The target was a MazG nucleotide pyrophosphohydrolase domain-containing protein.

Target sequence: MDDSAWATIAELNHWLTKDSELPPETQKILQILKITEEAGEVAEAVIGATGQNPRKGFSHSWADVEKELCDVIITSMVALTRLNPEAGAVFQRELRRVAERALGPS

Starting nanobody, numbered sequentially like the target: EVQLLESGGGEVQPGGSLRLSCAASGFTISRYVMHWYRQAPGKQREWVSTILRRGFILYAESVKGRFTISRDNAKNTLYLQMSSLRAEDTAVYYCARDLKLFGKIDVWGQGTLVTVKP

Structure prediction before any mutation:
Amino acid sequence: MDDSAWATIAELNHWLTKDSELPPETQKILQILKITEEAGEVAEAVIGATGQNPRKGFSHSWADVEKELCDVIITSMVALTRLNPEAGAVFQRELRRVAERALGPS
Amino acid sequence: EVQLLESGGGEVQPGGSLRLSCAASGFTISRYVMHWYRQAPGKQREWVSTILRRGFILYAESVKGRFTISRDNAKNTLYLQMSSLRAEDTAVYYCARDLKLFGKIDVWGQGTLVTVKP
């Protein structure tokens, strides 16, 4: 992910915390727990895009799945930024670690 | 039209109990993160409790163990069961719907008054 995406997420995070009536620890916990909520939307969209619900049929598109995946990514980036203002560096370090394990000679 | 309507407030003695209700219309309550807030006279509104879509529940430390948040999906209604009430629990209680993606409140109820007599 490039630095402009993380900069935009930092702005969104500031907007979310500005004038919030939630205690700071509650905001942090809630933001993290909401990742599970967004993952449910992805599952619903996939079921709809593949027609797996006989009653509802093809209720969603693969474009809807893409949108819900983006919501999971954005929500997770906001949550990580709340834990660590250097979230971009944290993510890049973890991505390199995973890639080295999965793609490297190890 | 999206609306939240609280009820069940009233006067109660210290140590007493009340159950607040929040009837939702224009949306399905189980598809949103829902909160209870309260505002005592002359004070800022404060967070009380939260229930997530998947059933995770959070409480403010000041009410933990005394208050229970729940919902009835068939009635599209959010509840706050309050017990062991104290004078400092006197407030107007509001239910609120969380903005799905970003965690801000996008719908507030009008409030219901709870008075705990000294």
């Amino acid at each position: 992910m490039d630095d402009s995406a993380w900069a935009t997420i930092a702005e969104l995070n500031h907007w979310l915390t500005k004038d919030s009536e939630l205690p700071p620890e509650t905001q942090k916990i809630l933001q993290i727990l909401k990742i599970t909520e967004e993952a449910g939307e992805v599952a619903e969209a996939v079921i709809g895009a593949t027609g797996q619900n006989p009653r509802k049929g093809f209720s969603h598109s693969w474009a809807d799945v893409e949108k819900e995946l983006c919501d999971v990514i954005i929500t997770s980036m906001v949550a990580l930024t709340r834990l660590n203002p250097e979230a971009g560096a944290v993510f890049q370090r973890e991505l390199r670690r995973v890639a080295e394990r999965a793609l490297g000679p190890s | 039209e999206v609306q939240l309507l609280e009820s069940g407030g009233g006067e109660v003695q210290p140590g007493g109990s009340l159950r607040l209700s929040c009837a939702a219309s224009g949306f399905t309550i189980s598809r949103y993160v829902m909160h209870w807030y309260r505002q005592a006279p002359g004070k800022q509104r404060e967070w009380v409790s939260t229930i997530l879509r998947r059933g995770f529940i959070l409480y403010a430390e000041s009410v933990k163990g005394r208050f229970t948040i729940s919902r009835d999906n068939a009635k599209n209604t959010l509840y706050l069961q309050m017990s062991s009430l104290r004078a400092e629990d006197t407030a107007v209680y509001y239910c609120a719907r969380d903005l799905k993606l970003f965690g801000k409140i996008d719908v507030w109820g009008q409030g219901t008054l709870v008075t705990v007599k000294p």

Nothing was measured at the bench; every structure and every effect on binding was a model's prediction.

## Mutant 1: L101T, K104E

We begin in the binder's CDR3, where L101 rested on target D71, and K104 lay against target W15 and L16, hydrogen-bonding to the tryptophan's backbone. With L101T and K104E, predicted affinity decreased relative to the starting design.

Both new residues only grazed the target. Their shorter side chains probably lacked reach.

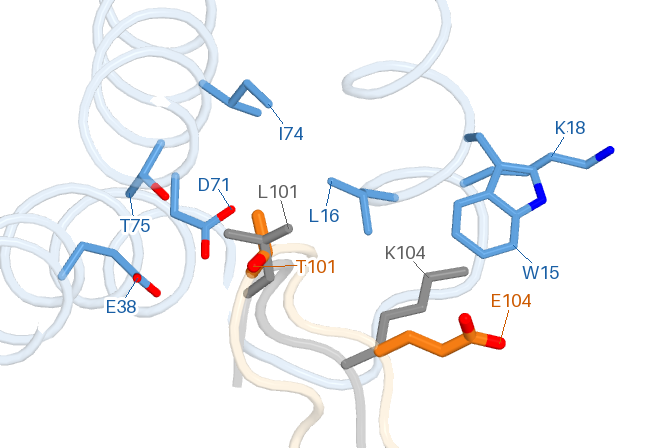
L101T and K104E (old side chains gray, new orange) near target W15, L16 and D71 (blue). These views use one predicted model apiece and draw its polar contacts as dashes; the text follows the consensus of the predictions, so the two can differ.

## Mutant 2: L52M, R54L

In CDR2, L52 touched target L30, L33 and E37, while R54 touched T36 and E37. The predicted binding outlook for L52M with R54L was positive, and this became the parent sequence.

Both positions kept their partners, binder F56 gained target L33, and binder Y37 and L101 gained hydrogen bonds. Subtle repacking may have helped, though neither swap was tested alone.

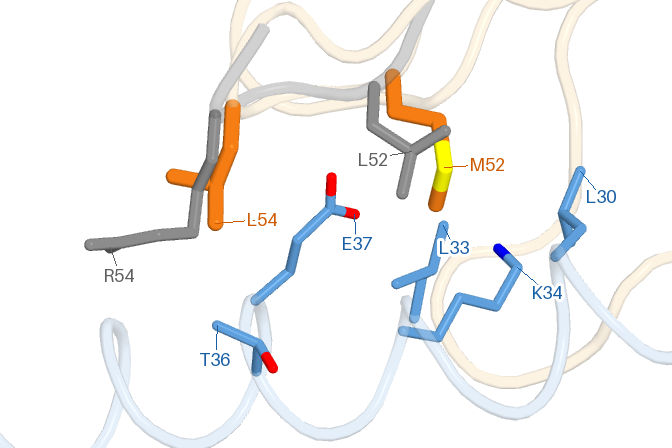
L52M and R54L beside target L30, L33, T36 and E37.

## Mutant 3: V33I, L54D

V33 in CDR1 skimmed target L30, K34 and E37; binder L54 leaned on T36 and E37. Relative to the parent sequence, V33I and L54D made a poorer predicted binder.

I33 packed more closely, but D54 lost its packing and brought negative charge beside target E37. That repulsion plausibly outweighed any gain.

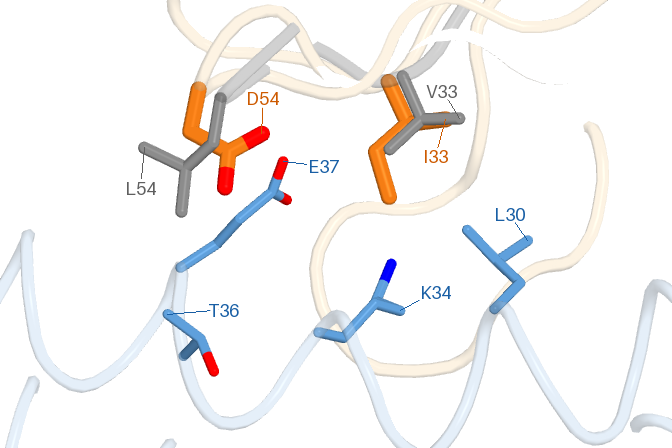
V33I and L54D with target L30, K34, T36 and E37.

## Mutant 4: R31E, G103L

R31 in CDR1 formed salt bridges with target E41 and E44, and the backbone of G103 in CDR3 hydrogen-bonded to target Q31. The computed verdict on R31E with G103L was an equivalent binder, so the parent sequence stayed.

E31 held no lasting contact, while L103 settled against target L30, Q31 and K34. New packing may have offset lost polar contacts.

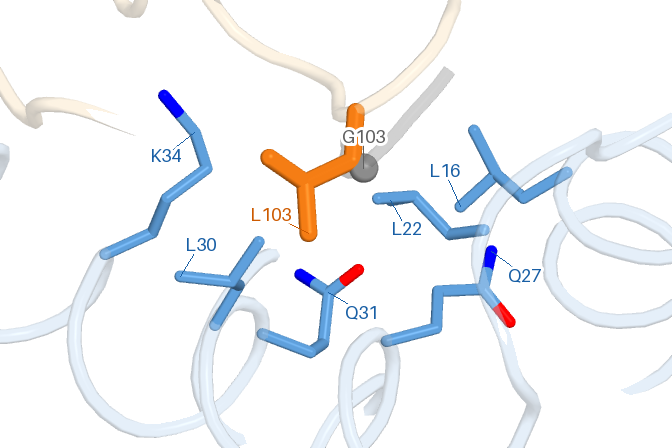
G103L near target L30, Q31 and K34.

## Mutant 5: G103P

The same glycine, with its bond to target Q31, was then swapped alone. With G103P, predicted affinity increased, and the swap joined the parent sequence.

Proline nestled against target Q27, L30, Q31 and K34, its backbone now bonding to Q27. Its compact ring probably filled empty space while stiffening the loop.

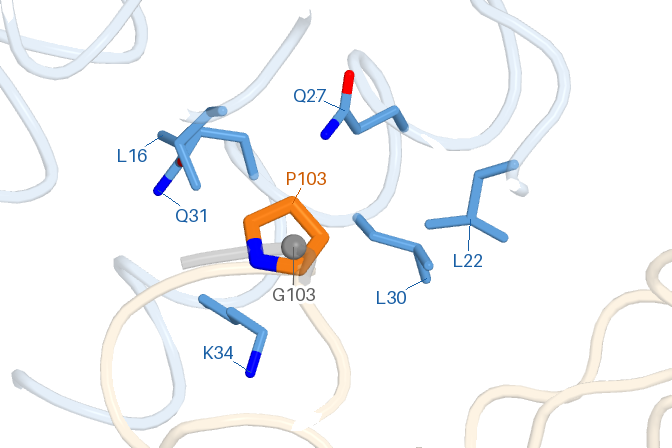
G103P among target Q27, L30, Q31 and K34.

## Mutant 6: D98E, K100G, L101R, I105P

In CDR3, D98 paired with target K34, and K100 with target E38, E68 and D71. Binder L101 touched target E38, D71 and T75; binder I105 had no steady partner. For these swaps together, the modelled outlook was negative.

E98 kept its salt bridge and R101 made one with target D71, but glycine surrendered the lysine's bridges, and position 101 packed less. Those losses likely contributed.

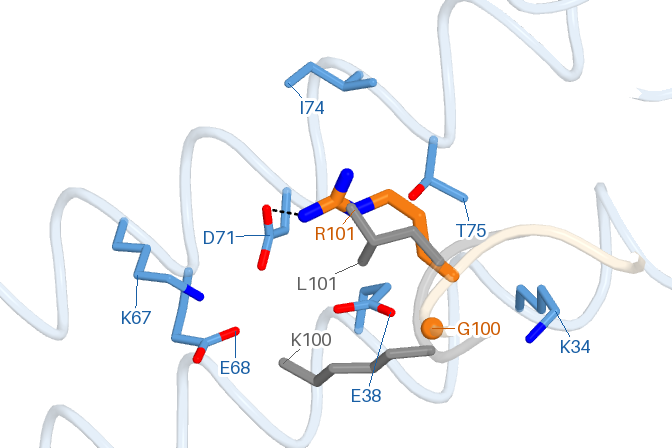
L101R and K100G near target E38, E68 and D71.

## Mutant 7: L101N

What about changing only the leucine lying on target E38, D71 and T75? L101N made the nanobody a poorer predicted binder than the parent sequence.

Asparagine hydrogen-bonded to target D71 but gave up the packing and a backbone bond to Q31. Despite its acidic surroundings, this position seemed to prefer a nonpolar side chain.

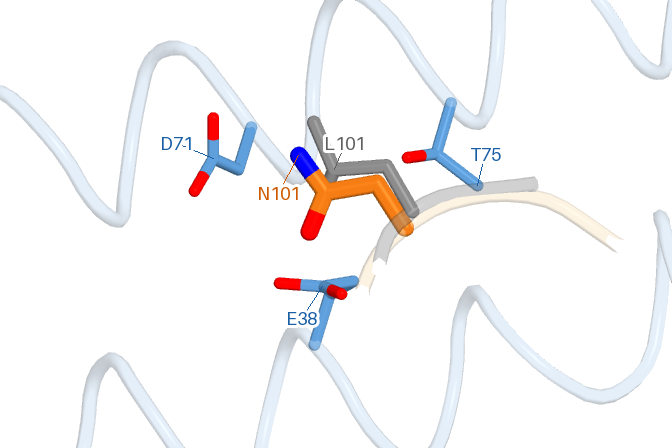
L101N with target E38, D71 and T75.

## Mutant 8: L101R, P103W

L101R and P103W replaced that leucine and the proline seated on target Q27, L30, Q31 and K34. The predicted verdict was a severely impaired binder.

R101 bridged to target D71 but approached the like-charged K67. W103 lost target Q27, and binder D98 lost its salt bridge. Two large residues may have displaced the loop.

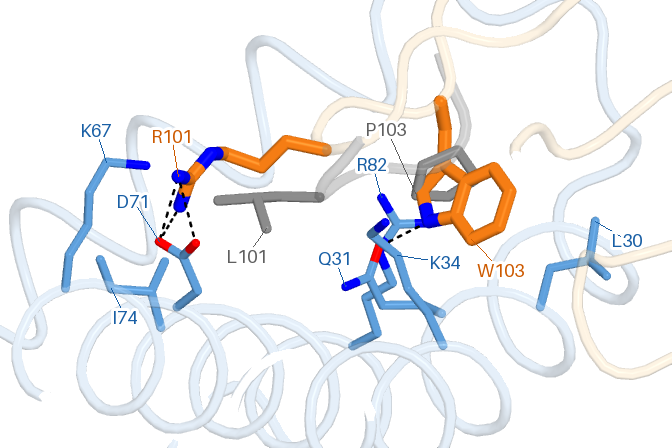
P103W and L101R near target Q31, K34, K67 and D71.

## Mutant 9: R31S, R53K

Binder R31 bridged to target E41 and E44, while R53 in CDR2 engaged target E37 and E41. With R31S and R53K, computed affinity matched that of the parent sequence, which was retained.

K53 reproduced the arginine's contacts, and S31 let go of the target. The bridges from position 31 therefore looked dispensable.

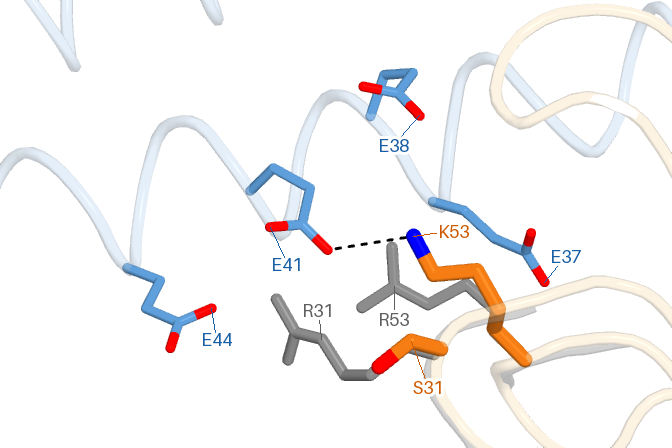
R53K and R31S beside target E37, E41 and E44.

## Mutant 10: L58F, F102R

L58 in CDR2 touched target L30, and F102 in CDR3 sat against target L16 and I74. The predicted outlook for L58F with F102R was strongly negative.

F58 spread across target I29, L30 and L33, but R102 merely brushed W15. Trading an aromatic ring for a charge at a hydrophobic patch was the likelier cause.

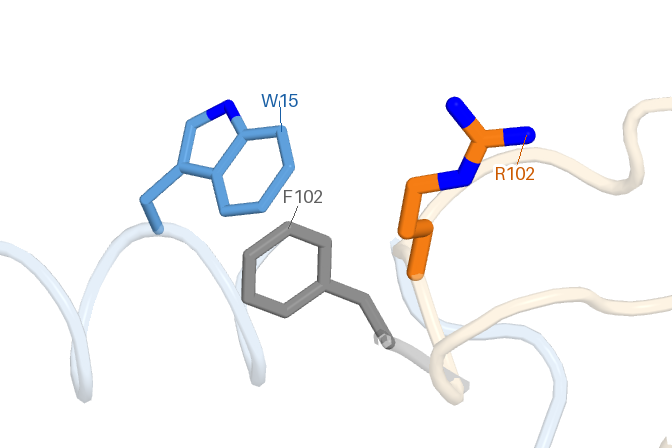
F102R near target W15, with the old binder laid onto the new pose.

## Mutant 11: V33T

Binder V33 made only glancing contact with target K34 and E37. V33T gave an equivalent predicted binder, and the parent sequence stood.

The new hydroxyl hydrogen-bonded to target K34, while binder F102 lost its backbone bond to that lysine, perhaps an even exchange.

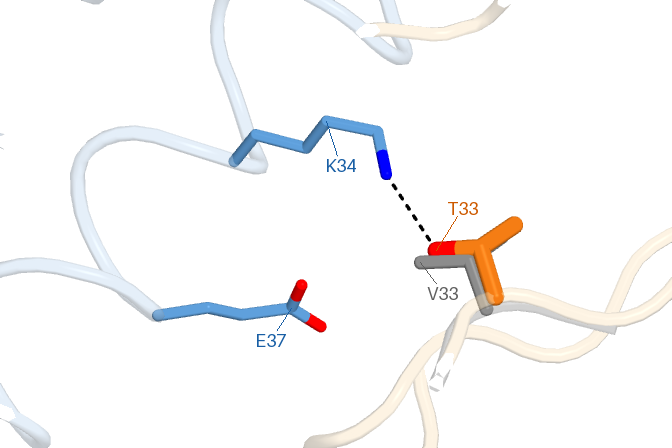
V33T beside target K34 and E37.

## Mutant 12: P103D

P103D replaced the proline packed along the target helix from Q27 to K34. The model's verdict was an impaired binder.

Aspartate found a salt bridge to target R82 and a backbone bond to Q31. These apparently could not replace the ring's packing and rigidity.

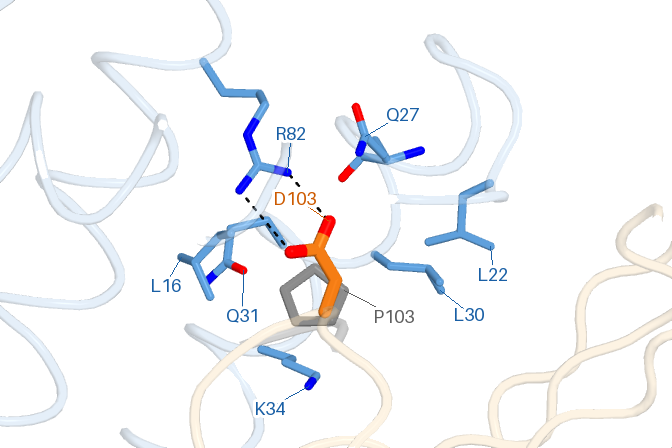
P103D with target Q27, Q31, K34 and R82.

## Mutant 13: L54I, F56R, L58G, D98T

Binder L54, F56 and L58 together covered target L30, L33, T36 and E37, and binder D98 paired with K34. With all four swapped, predicted affinity fell far below that of the parent sequence.

The nanobody could not be placed reliably, so no new contacts explain the result. Stripping hydrophobic side chains from CDR2 was one possible cause.

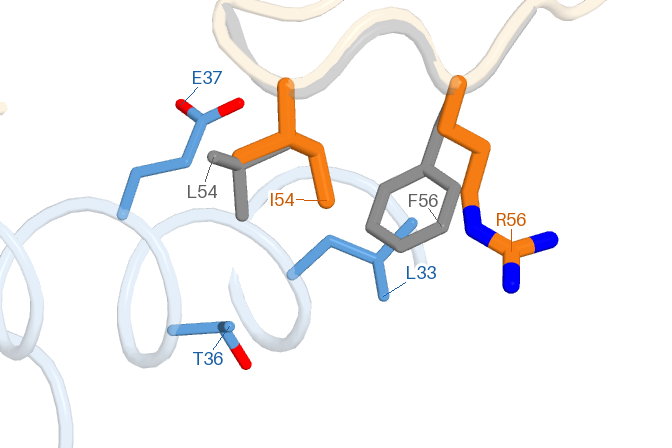
L54I and F56R, laid onto the earlier design's pose, near target L33, T36 and E37.

## Mutant 14: T50L, R53N, K100D, P103L

T50 in CDR2 and P103 both touched target L30, while binder R53 and K100 made salt bridges to the target's acidic residues. The computed outlook for these swaps was sharply negative.

L50 kept its contact, but N53 lost the bridge to target E41, D100 faced the like-charged E38, and L103 lost Q27 and K34. Charge mismatch probably compounded looser packing.

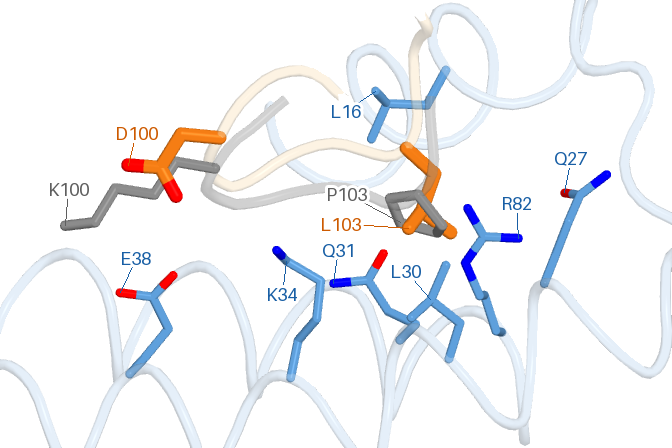
P103L and K100D near target L30, Q31, K34 and E38.

## Mutant 15: R53W, L54Y, K100I, P103S

Binder R53 and L54 held target E37, R53 and K100 supplied salt bridges, and P103 lay along the target helix. Swapping all four made a far poorer predicted binder.

W53 and Y54 still touched target E37, but neither W53 nor I100 could form salt bridges, and S103 packed only against target L30 and Q31. Hydrophobic bulk seemed no substitute for positive charge.

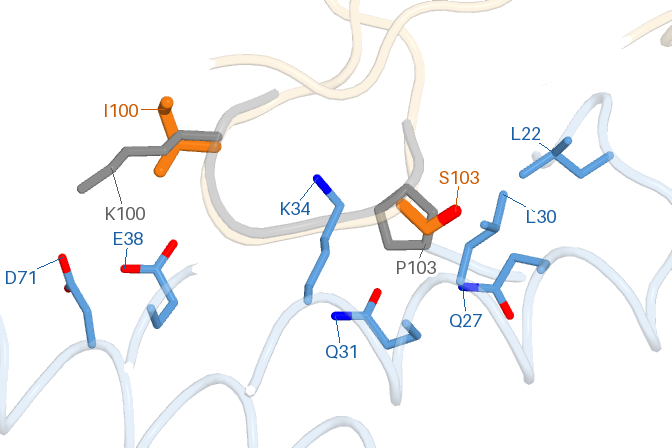
P103S and K100I near target Q31, K34, E38 and D71.

## Mutant 16: V33T, T50A, F56W, I105V

Binder V33 grazed target K34 and E37, T50 touched target L30, F56 lay on target L33, and I105 had no lasting contact. The predicted verdict on these swaps was an improved binder, and all were kept.

T33 bonded to target K34, W56 covered both L33 and T36, and binder F102 gained target L12; A50 and V105 made no steady contact. The larger ring may have helped, but only V33T had been tried alone, with a neutral prediction.

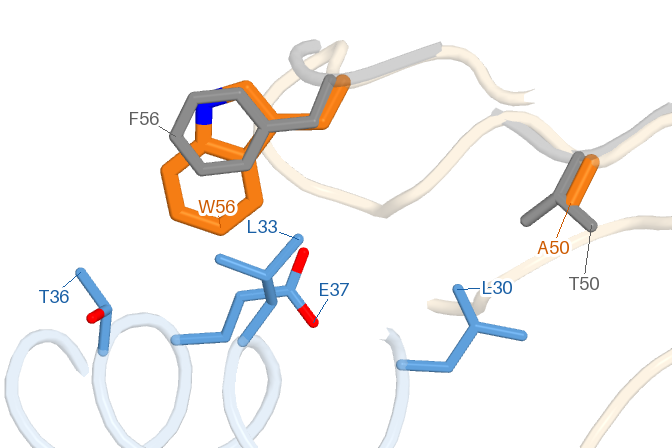
F56W and T50A beside target L30, L33 and T36.

## What the predictions favored

The best design carried V33T, T50A, L52M, R54L, F56W, G103P and I105V, and was predicted to bind far better than the start.

Final sequence: EVQLLESGGGEVQPGGSLRLSCAASGFTISRYTMHWYRQAPGKQREWVSAIMRLGWILYAESVKGRFTISRDNAKNTLYLQMSSLRAEDTAVYYCARDLKLFPKVDVWGQGTLVTVKP

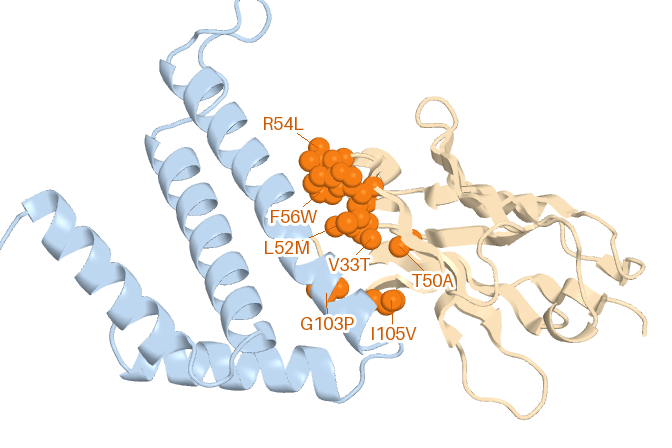
The final complex, with the target pale blue, the binder pale orange and side chains changed from the start as orange spheres.

So what did this target want? In CDR3, the predictions favored leucine at 101, phenylalanine at 102 against target L12, L16 and I74, and proline at 103; single swaps supported 101 and 103 most directly. In CDR2, they favored hydrophobic residues at 52, 54, 56 and 58 along the target helix from I29 to E37. Positive charge appeared to suit binder positions 53 and 100, facing target E41 and E38, but was optional at 31. Framework Y37, R45, W47 and W108 held the region around target E21 and were never varied.

The predictions argued against acids at binder positions 54, 100 and 103, against stripping CDR2 of hydrophobic side chains, and against trading snug packing at 101 to 103 for polar or charged groups, even ones that found a partner.